# Reading the interface between a minibinder and a HEAT repeat protein

Our target is a HEAT repeat domain-containing protein from Bacillaceae: MEKKFMGQVNEFRLWASKHTRTAPAGEWETEYLRWESIYQDSAELVAGIPVSQWDHDVLDNFLYILARDNECENILELLIQHPEQLIAIARHAVTYEDPDTRWQIAFGLGEIATKNEEVKNLSNQFLQDGHEYVRRRASMAWEKKWTI

We start from this 80-residue helical minibinder: SIQNMIANLQRRLNRLGEILESGKFSERNIRQELEDVIKAEEKLLAVVARHAGEVTPEQWQRLEEQSEQLAALREAVAAL

This is the structural model for those sequences.
Amino acid sequence: MEKKFMGQVNEFRLWASKHTRTAPAGEWETEYLRWESIYQDSAELVAGIPVSQWDHDVLDNFLYILARDNECENILELLIQHPEQLIAIARHAVTYEDPDTRWQIAFGLGEIATKNEEVKNLSNQFLQDGHEYVRRRASMAWEKKWTI
Amino acid sequence: SIQNMIANLQRRLNRLGEILESGKFSERNIRQELEDVIKAEEKLLAVVARHAGEVTPEQWQRLEEQSEQLAALREAVAAL
């Protein structure tokens, strides 16, 4: 599982390194032809291995490719279907450099049914994120989940 | 792919409608989400225009339904 996933993400990284962005900003990633293989291997990884047991390189590649899926959000939808894995990813995402990872996870925390203190604390960290769009996605998630 | 973008636009449309029905929103956030969904549709339609020969009849029907759904959401937000 981990080796297949790493191979798929590394293939995307190679493709990305060779391509001039020919699509408008924010959608260039949709030109990659093998997203379905990434989604399938991501689904197997997320379903098969607790995030706490992932190698560091696997986690880093997962956070990276989640950011690259910003136009389709299929990896986010996968994580929403696995709340404990989403929460585990969120523990790392709060400090991850790419805001496209951070705003997706911030939104995802509002979508899962889980309502505990950890989810609330992580959501609050995203509400205080330095990036405007992350704060906005976190705010929408907060209003949906925590406002009565 | 076009299919993946259609699926995501559908999720955003459905979620916007659910938020509106719930009443659990600030007006600023709902208006900004509407603008973001409009932009997401614009990006999708641009991709569709570049790849029109690859778009299936089922995808064309889906795009038309999404446009109608978005128009209804625009009116609902304008009525706030």

The site is mostly helical, with a few loops. On the target, binder helix 1 lies along an acidic stretch containing E71, E73 and E77, with C72 and N74 in between. Helix 2 runs from the target's M140 and E143, past R136 and R137, to E27 and E31.

None of these binders has been made or tested, so every structure and binding effect we discuss is a prediction. We compare each mutant with the parent sequence, meaning the best design up to that point.

## The polar contacts of helices 1 and 2

We begin with N4A+R15E+N29G+D36N, which ranks far worse. In the parent, N4 hydrogen-bonds to the target's E36 and N74, and N29 to its S139 and E143. Binder R15 forms salt bridges with target E77 and E111, and binder D36 with target R136. The mutations strip away side chains or alter charges at all these places. The mutant cannot be placed reliably on the target, and we cannot say which change matters most.

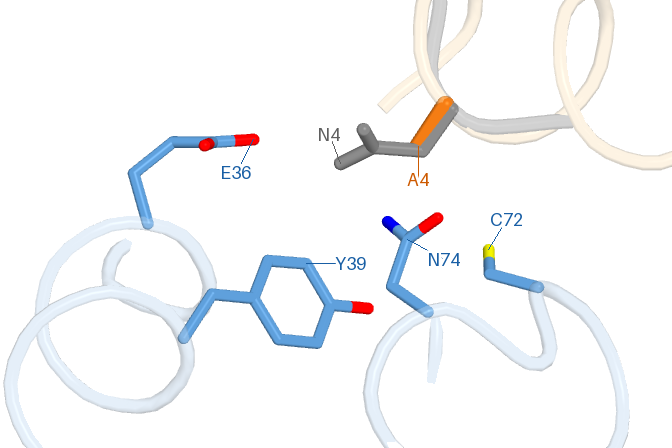
N4A, overlaid on the parent's pose near target E36, Y39, C72 and N74, with the old side chain gray, the new one orange and target residues blue. These views use one predicted model apiece and draw its polar contacts as dashes; the text goes by what most predictions agree on, which may be fewer bonds.

With N8E alone, predicted binding is far weaker, again without a dependable pose. Binder N8 hydrogen-bonds to the target's E73 and the backbone of E71, and rests against C72. Glutamate cannot donate hydrogen bonds as that amide does, and it brings negative charge to an acidic loop. Both probably hurt.

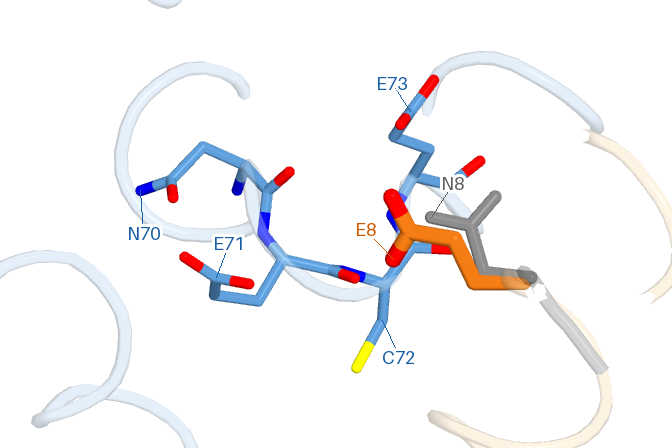
N8E, overlaid on the parent's pose beside target N70, E71, C72 and E73.

N4Q+F25Y+N29D+E33A also ranks far worse. Q4 keeps the hydrogen bond to target E36 but loses N74, while Y25 gains contact with target M140. D29 gives up the bonds to target S139 and E143, and A33 the salt bridge to target R137. Binder N8 also loses its hold on E73. Placing an acid beside E143 is a plausible problem, though it is not tested alone.

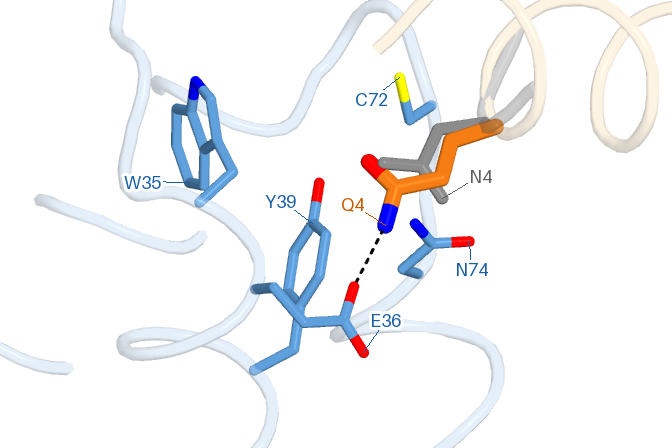
N4Q among target W35, E36, Y39, C72 and N74.

## The N-terminus and the middle of the interface

For S1M, predicted affinity rises. The serine only grazes target T30, whereas methionine settles against T30, W35 and C72. A long, flexible, nonpolar side chain seems well suited to covering this patch. Smaller adjustments appear elsewhere, including a hydrogen bond from binder K24 to the backbone of target K144. We carry S1M forward.

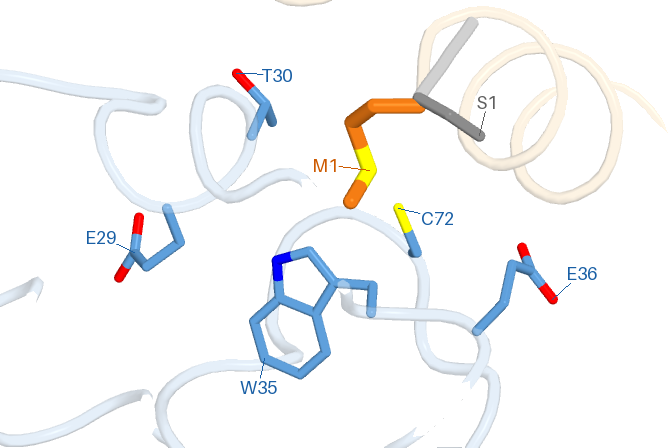
S1M with target E29, T30, W35, E36 and C72.

On that background, N4H+R12Y+Q32F+E33M ranks better. H4 hydrogen-bonds to target E36 and N74 and leans on Y39. Look at position 12: arginine pairs with target E73 but sits close to the positive R137, while neutral tyrosine hydrogen-bonds to both. F32 extends the contact at target R136 to M140, and M33 trades a salt bridge with R137 for packing against F107 and M140.

Relieving repulsion and covering nonpolar surface could both contribute. All four mutations join S1M in the parent sequence.

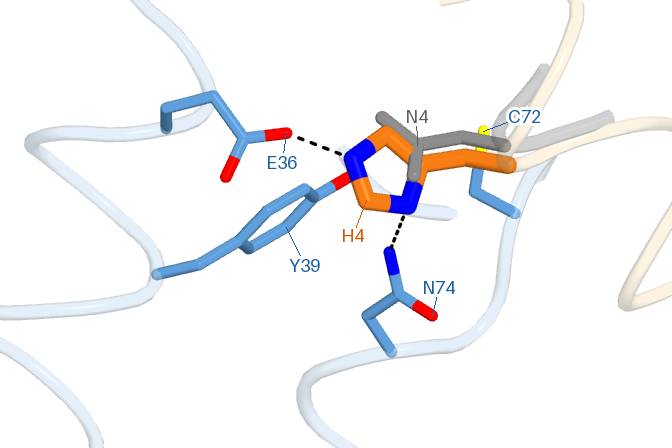
N4H with target E36, Y39, C72 and N74.

## Along helix 1 and its neighbors

Q3E+H4Y+D36E+S67M leaves predicted affinity about the same. Y4 still packs against target Y39 and C72 but drops the histidine's hydrogen bonds, so those may be dispensable when a ring fills the space. The binder's new E36 engages target Y133 and R137 just as its aspartate does. Positions 3 and 67 have no lasting contact with the target in either form. We keep the parent.

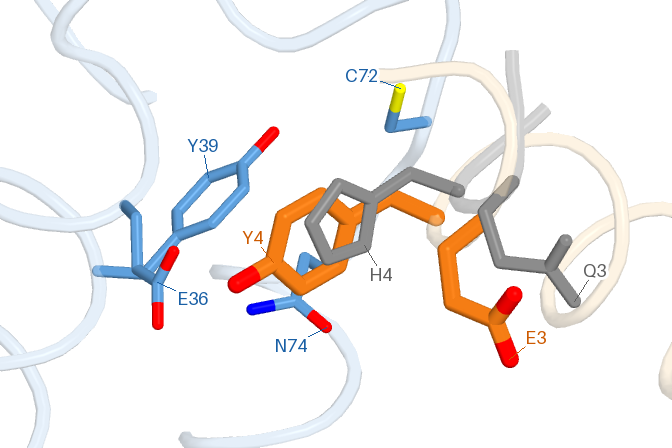
H4Y and Q3E, with target E36, Y39, C72 and N74.

R15K ranks about level with the parent. Both side chains lie against target F107. Arginine is near the target's R137, while lysine forms a salt bridge with E111 but approaches the positive K144. On this mixed-charge surface, the gains and costs may simply balance.

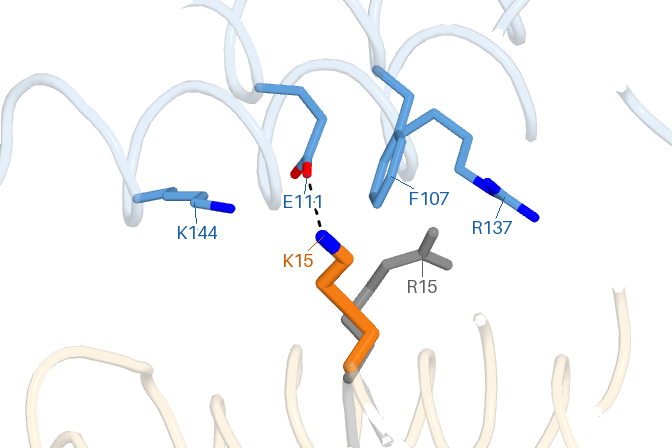
R15K among target F107, E111, R137 and K144.

Predicted affinity falls sharply for N8L+E35Q+K43D+H51F. L8 fits against the target's E71–E73 loop but cannot hydrogen-bond to it. Q35 loses the salt bridge to target R136, and F51 the hydrogen bond to target E31. D43 replaces a salt bridge to target E71 with an acid facing both E71 and E27. The result fits a need for hydrogen-bond donors and positive charge along this acidic surface, without singling out one mutation.

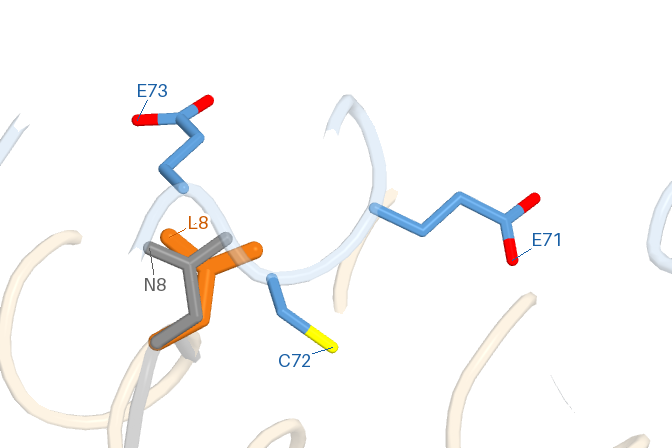
N8L against target E71, C72 and E73.

R11K+S26D+F32L+R50Y underperforms in silico by a wide margin. K11 keeps the salt bridge to target E77 but loses arginine's hydrogen bond to the backbone of C72. D26 retains only its backbone bond to target E143, and L32 no longer reaches target M140. Y50 rests on target P24, giving up salt bridges with E27 and E31. Each substitution sheds something, so the cost may be spread across the interface.

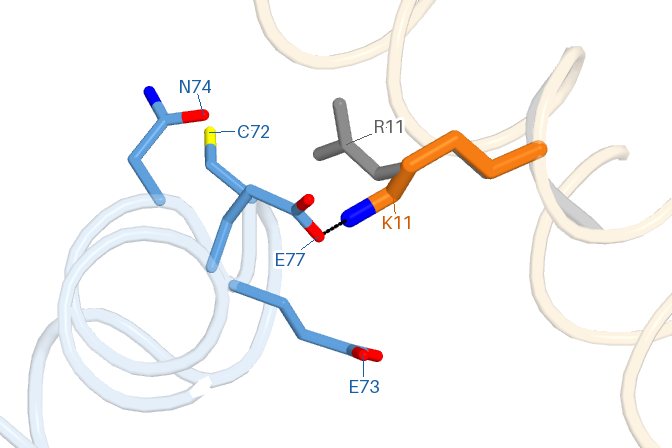
R11K with target C72, E73, N74 and E77.

## The connecting loop and helix 2

For M5L+K24R+K43R+E75A, predicted binding is essentially unchanged. L5 sits more closely against target E71 and C72. R24 keeps the hydrogen bond to the backbone of target K144 and adds one to T147, but loses its packing on K144. R43 preserves the salt bridge to target E71, and position 75 stays out of contact. Notice that new contacts need not improve a design. The parent stays.

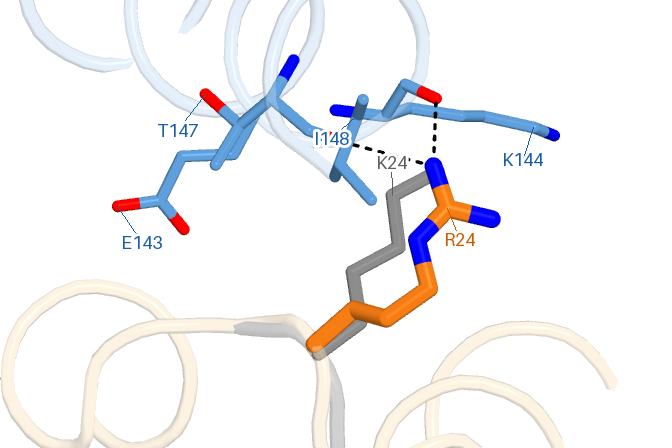
K24R near target E143, K144, T147 and I148.

Y12E+F25Y+F32Y+K43N ranks worse. E12 loses the tyrosine's hydrogen bonds to target E73 and R137, and sets its own negative charge beside E73. Y32 loses contact with target M140, and N43 holds target E71 with a hydrogen bond in place of a salt bridge. Y25 packs much as phenylalanine does, so the other three look like the likelier causes.

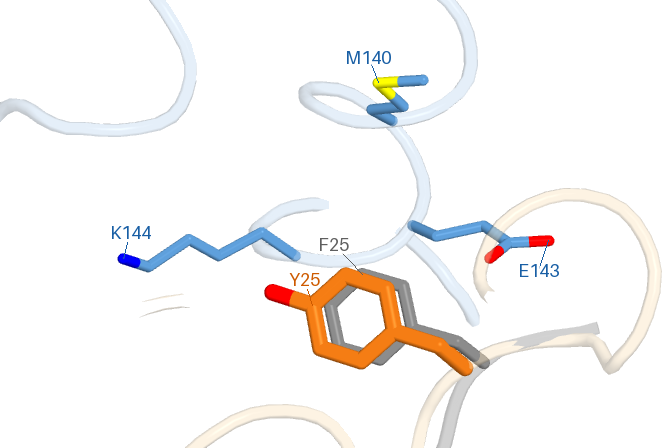
F25Y beside target M140, E143 and K144.

E35K makes little difference to predicted affinity. The binder's glutamate forms a salt bridge with target R136, which the lysine hardly touches. Even a charge reversal is tolerated, suggesting that this pair contributes little, or that a new bridge from binder R15 to target E77 compensates. It also makes E35Q an unlikely explanation for the earlier drop.

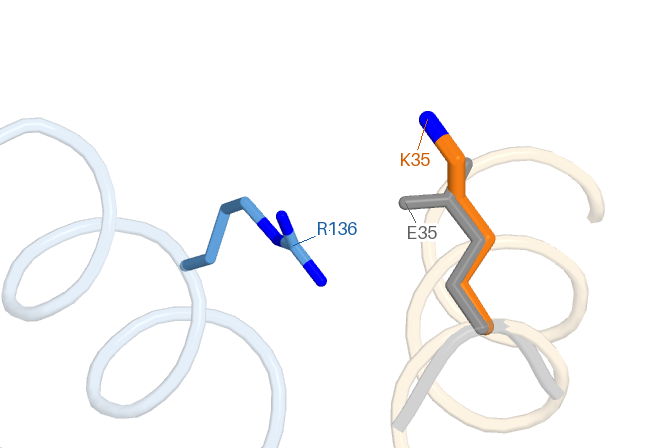
E35K and target R136.

With R11V+F25H+N29K+F32E, predicted affinity is much lower. The parent uses R11 to hold target C72 and E77, F25 to cover E143 and K144, N29 to bond with S139 and E143, and F32 to cover R136 and M140. All of these side chains change at once. No trustworthy pose emerges, so we cannot say what their replacements do.

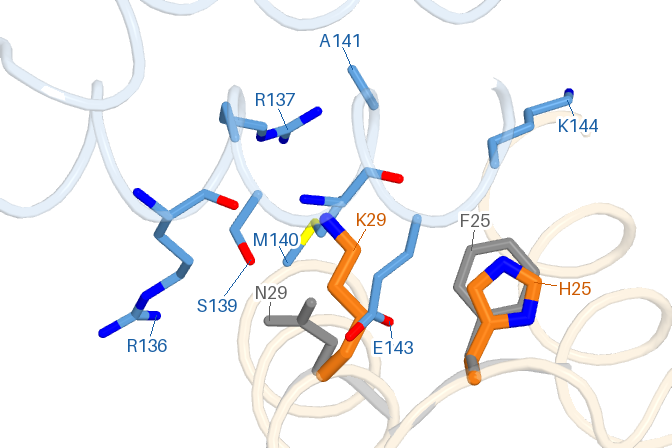
N29K and F25H, overlaid on the parent's pose near target R136, R137, S139, M140, A141, E143 and K144.

## Across both helices

H4N, which restores the starting residue, ranks about the same as the parent. Asparagine makes the same hydrogen bonds to target E36 and N74 and still touches C72, losing the contact with Y39. So the earlier gain from N4H+R12Y+Q32F+E33M probably comes from somewhere among positions 12, 32 and 33. H4 remains in the parent.

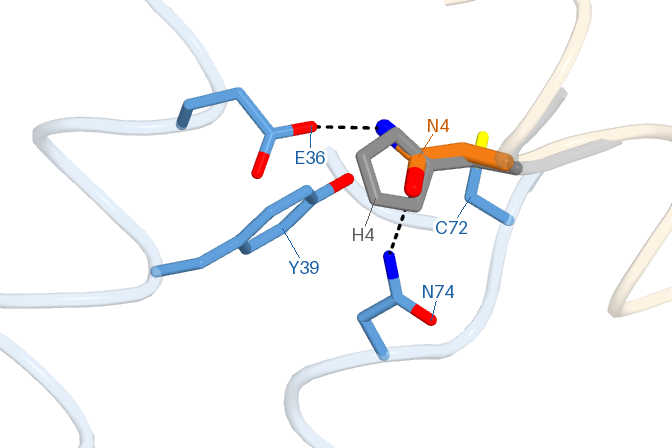
H4N with target E36, Y39, C72 and N74.

Predicted binding is much weaker for M1I+Y12R+R15Y+F32T. I1 touches the same target residues as methionine, and T32 the same ones as phenylalanine, although threonine has far less surface to offer. Y15 lies against target F107 and K144. R12 regains its salt bridge to target E73, along with its uncomfortable closeness to R137. That repulsion may contribute, but the contacts alone do not explain so large a fall.

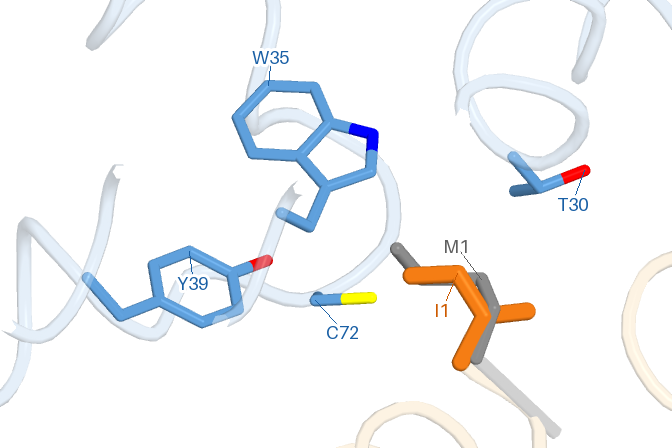
M1I against target T30, W35, Y39 and C72.

F25L performs about as well as the parent in silico. Leucine keeps the packing against target E143 and K144 and also reaches M140. An aromatic ring appears unnecessary at this loop position, but leucine offers no clear gain, and F25 stays.

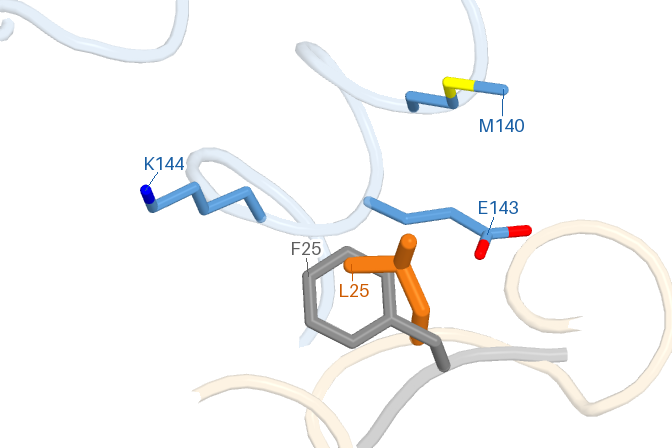
F25L with target M140, E143 and K144.

For R11S, predicted affinity falls. Arginine spans the gap to the target, hydrogen-bonding to the backbone of C72 and forming a salt bridge with E77. Serine makes no sustained contact at all. Reach and charge both seem to matter, which agrees with the poor ranking of the combinations containing R11K and R11V.

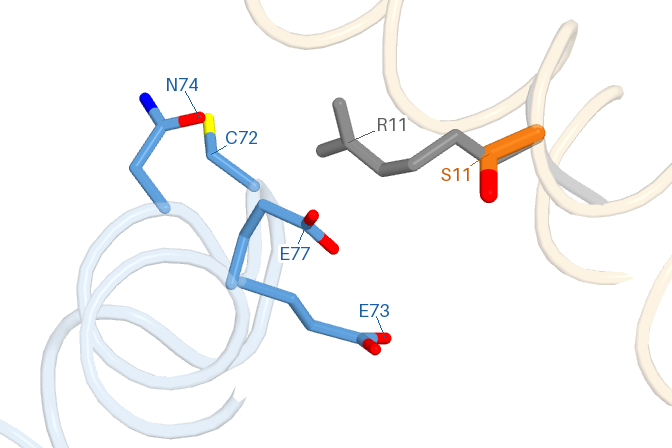
R11S with target C72, E73, N74 and E77.

## What this target wants from a binder

The best design carries S1M+N4H+R12Y+Q32F+E33M. It ranks far better than the start, and its interface is modelled with confidence.

Its sequence is: MIQHMIANLQRYLNRLGEILESGKFSERNIRFMLEDVIKAEEKLLAVVARHAGEVTPEQWQRLEEQSEQLAALREAVAAL

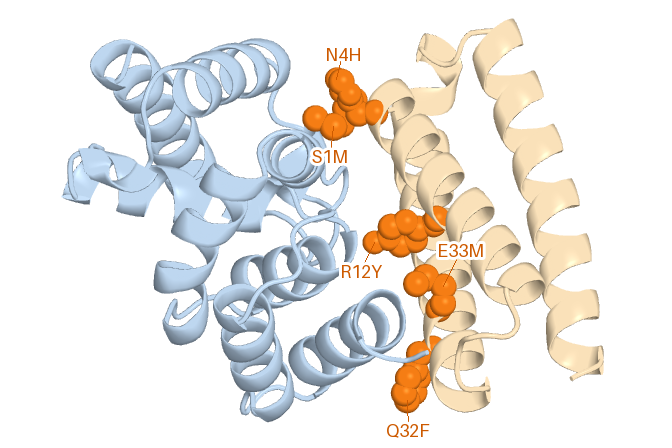
The whole final complex, with the target pale blue, the binder pale orange and side chains that differ from the start as orange spheres.

The clearest lessons come from single mutations. The predictions favor methionine at binder position 1, covering target T30, W35 and C72. They favor asparagine at 8, donating hydrogen bonds to the target's acidic loop, and arginine at 11, reaching its C72 and E77.

The evidence from combinations is less direct. It favors tyrosine at binder position 12, between target E73 and R137, with phenylalanine at 32 and methionine at 33 over the target's M140 patch. It also supports keeping S26 and N29 hydrogen-bonded to target E143, a positive residue at 43 facing target E71, and R50 facing target E27 and E31.

There is more freedom elsewhere in the binder: histidine or asparagine at 4, arginine or lysine at 15, phenylalanine or leucine at 25, and either charge at 35.

Above all, the predictions argue against an acid at binder position 8 or a short side chain at 11. More tentatively, they disfavor acids at 12, 29 and 43, where each would face a glutamate on the target.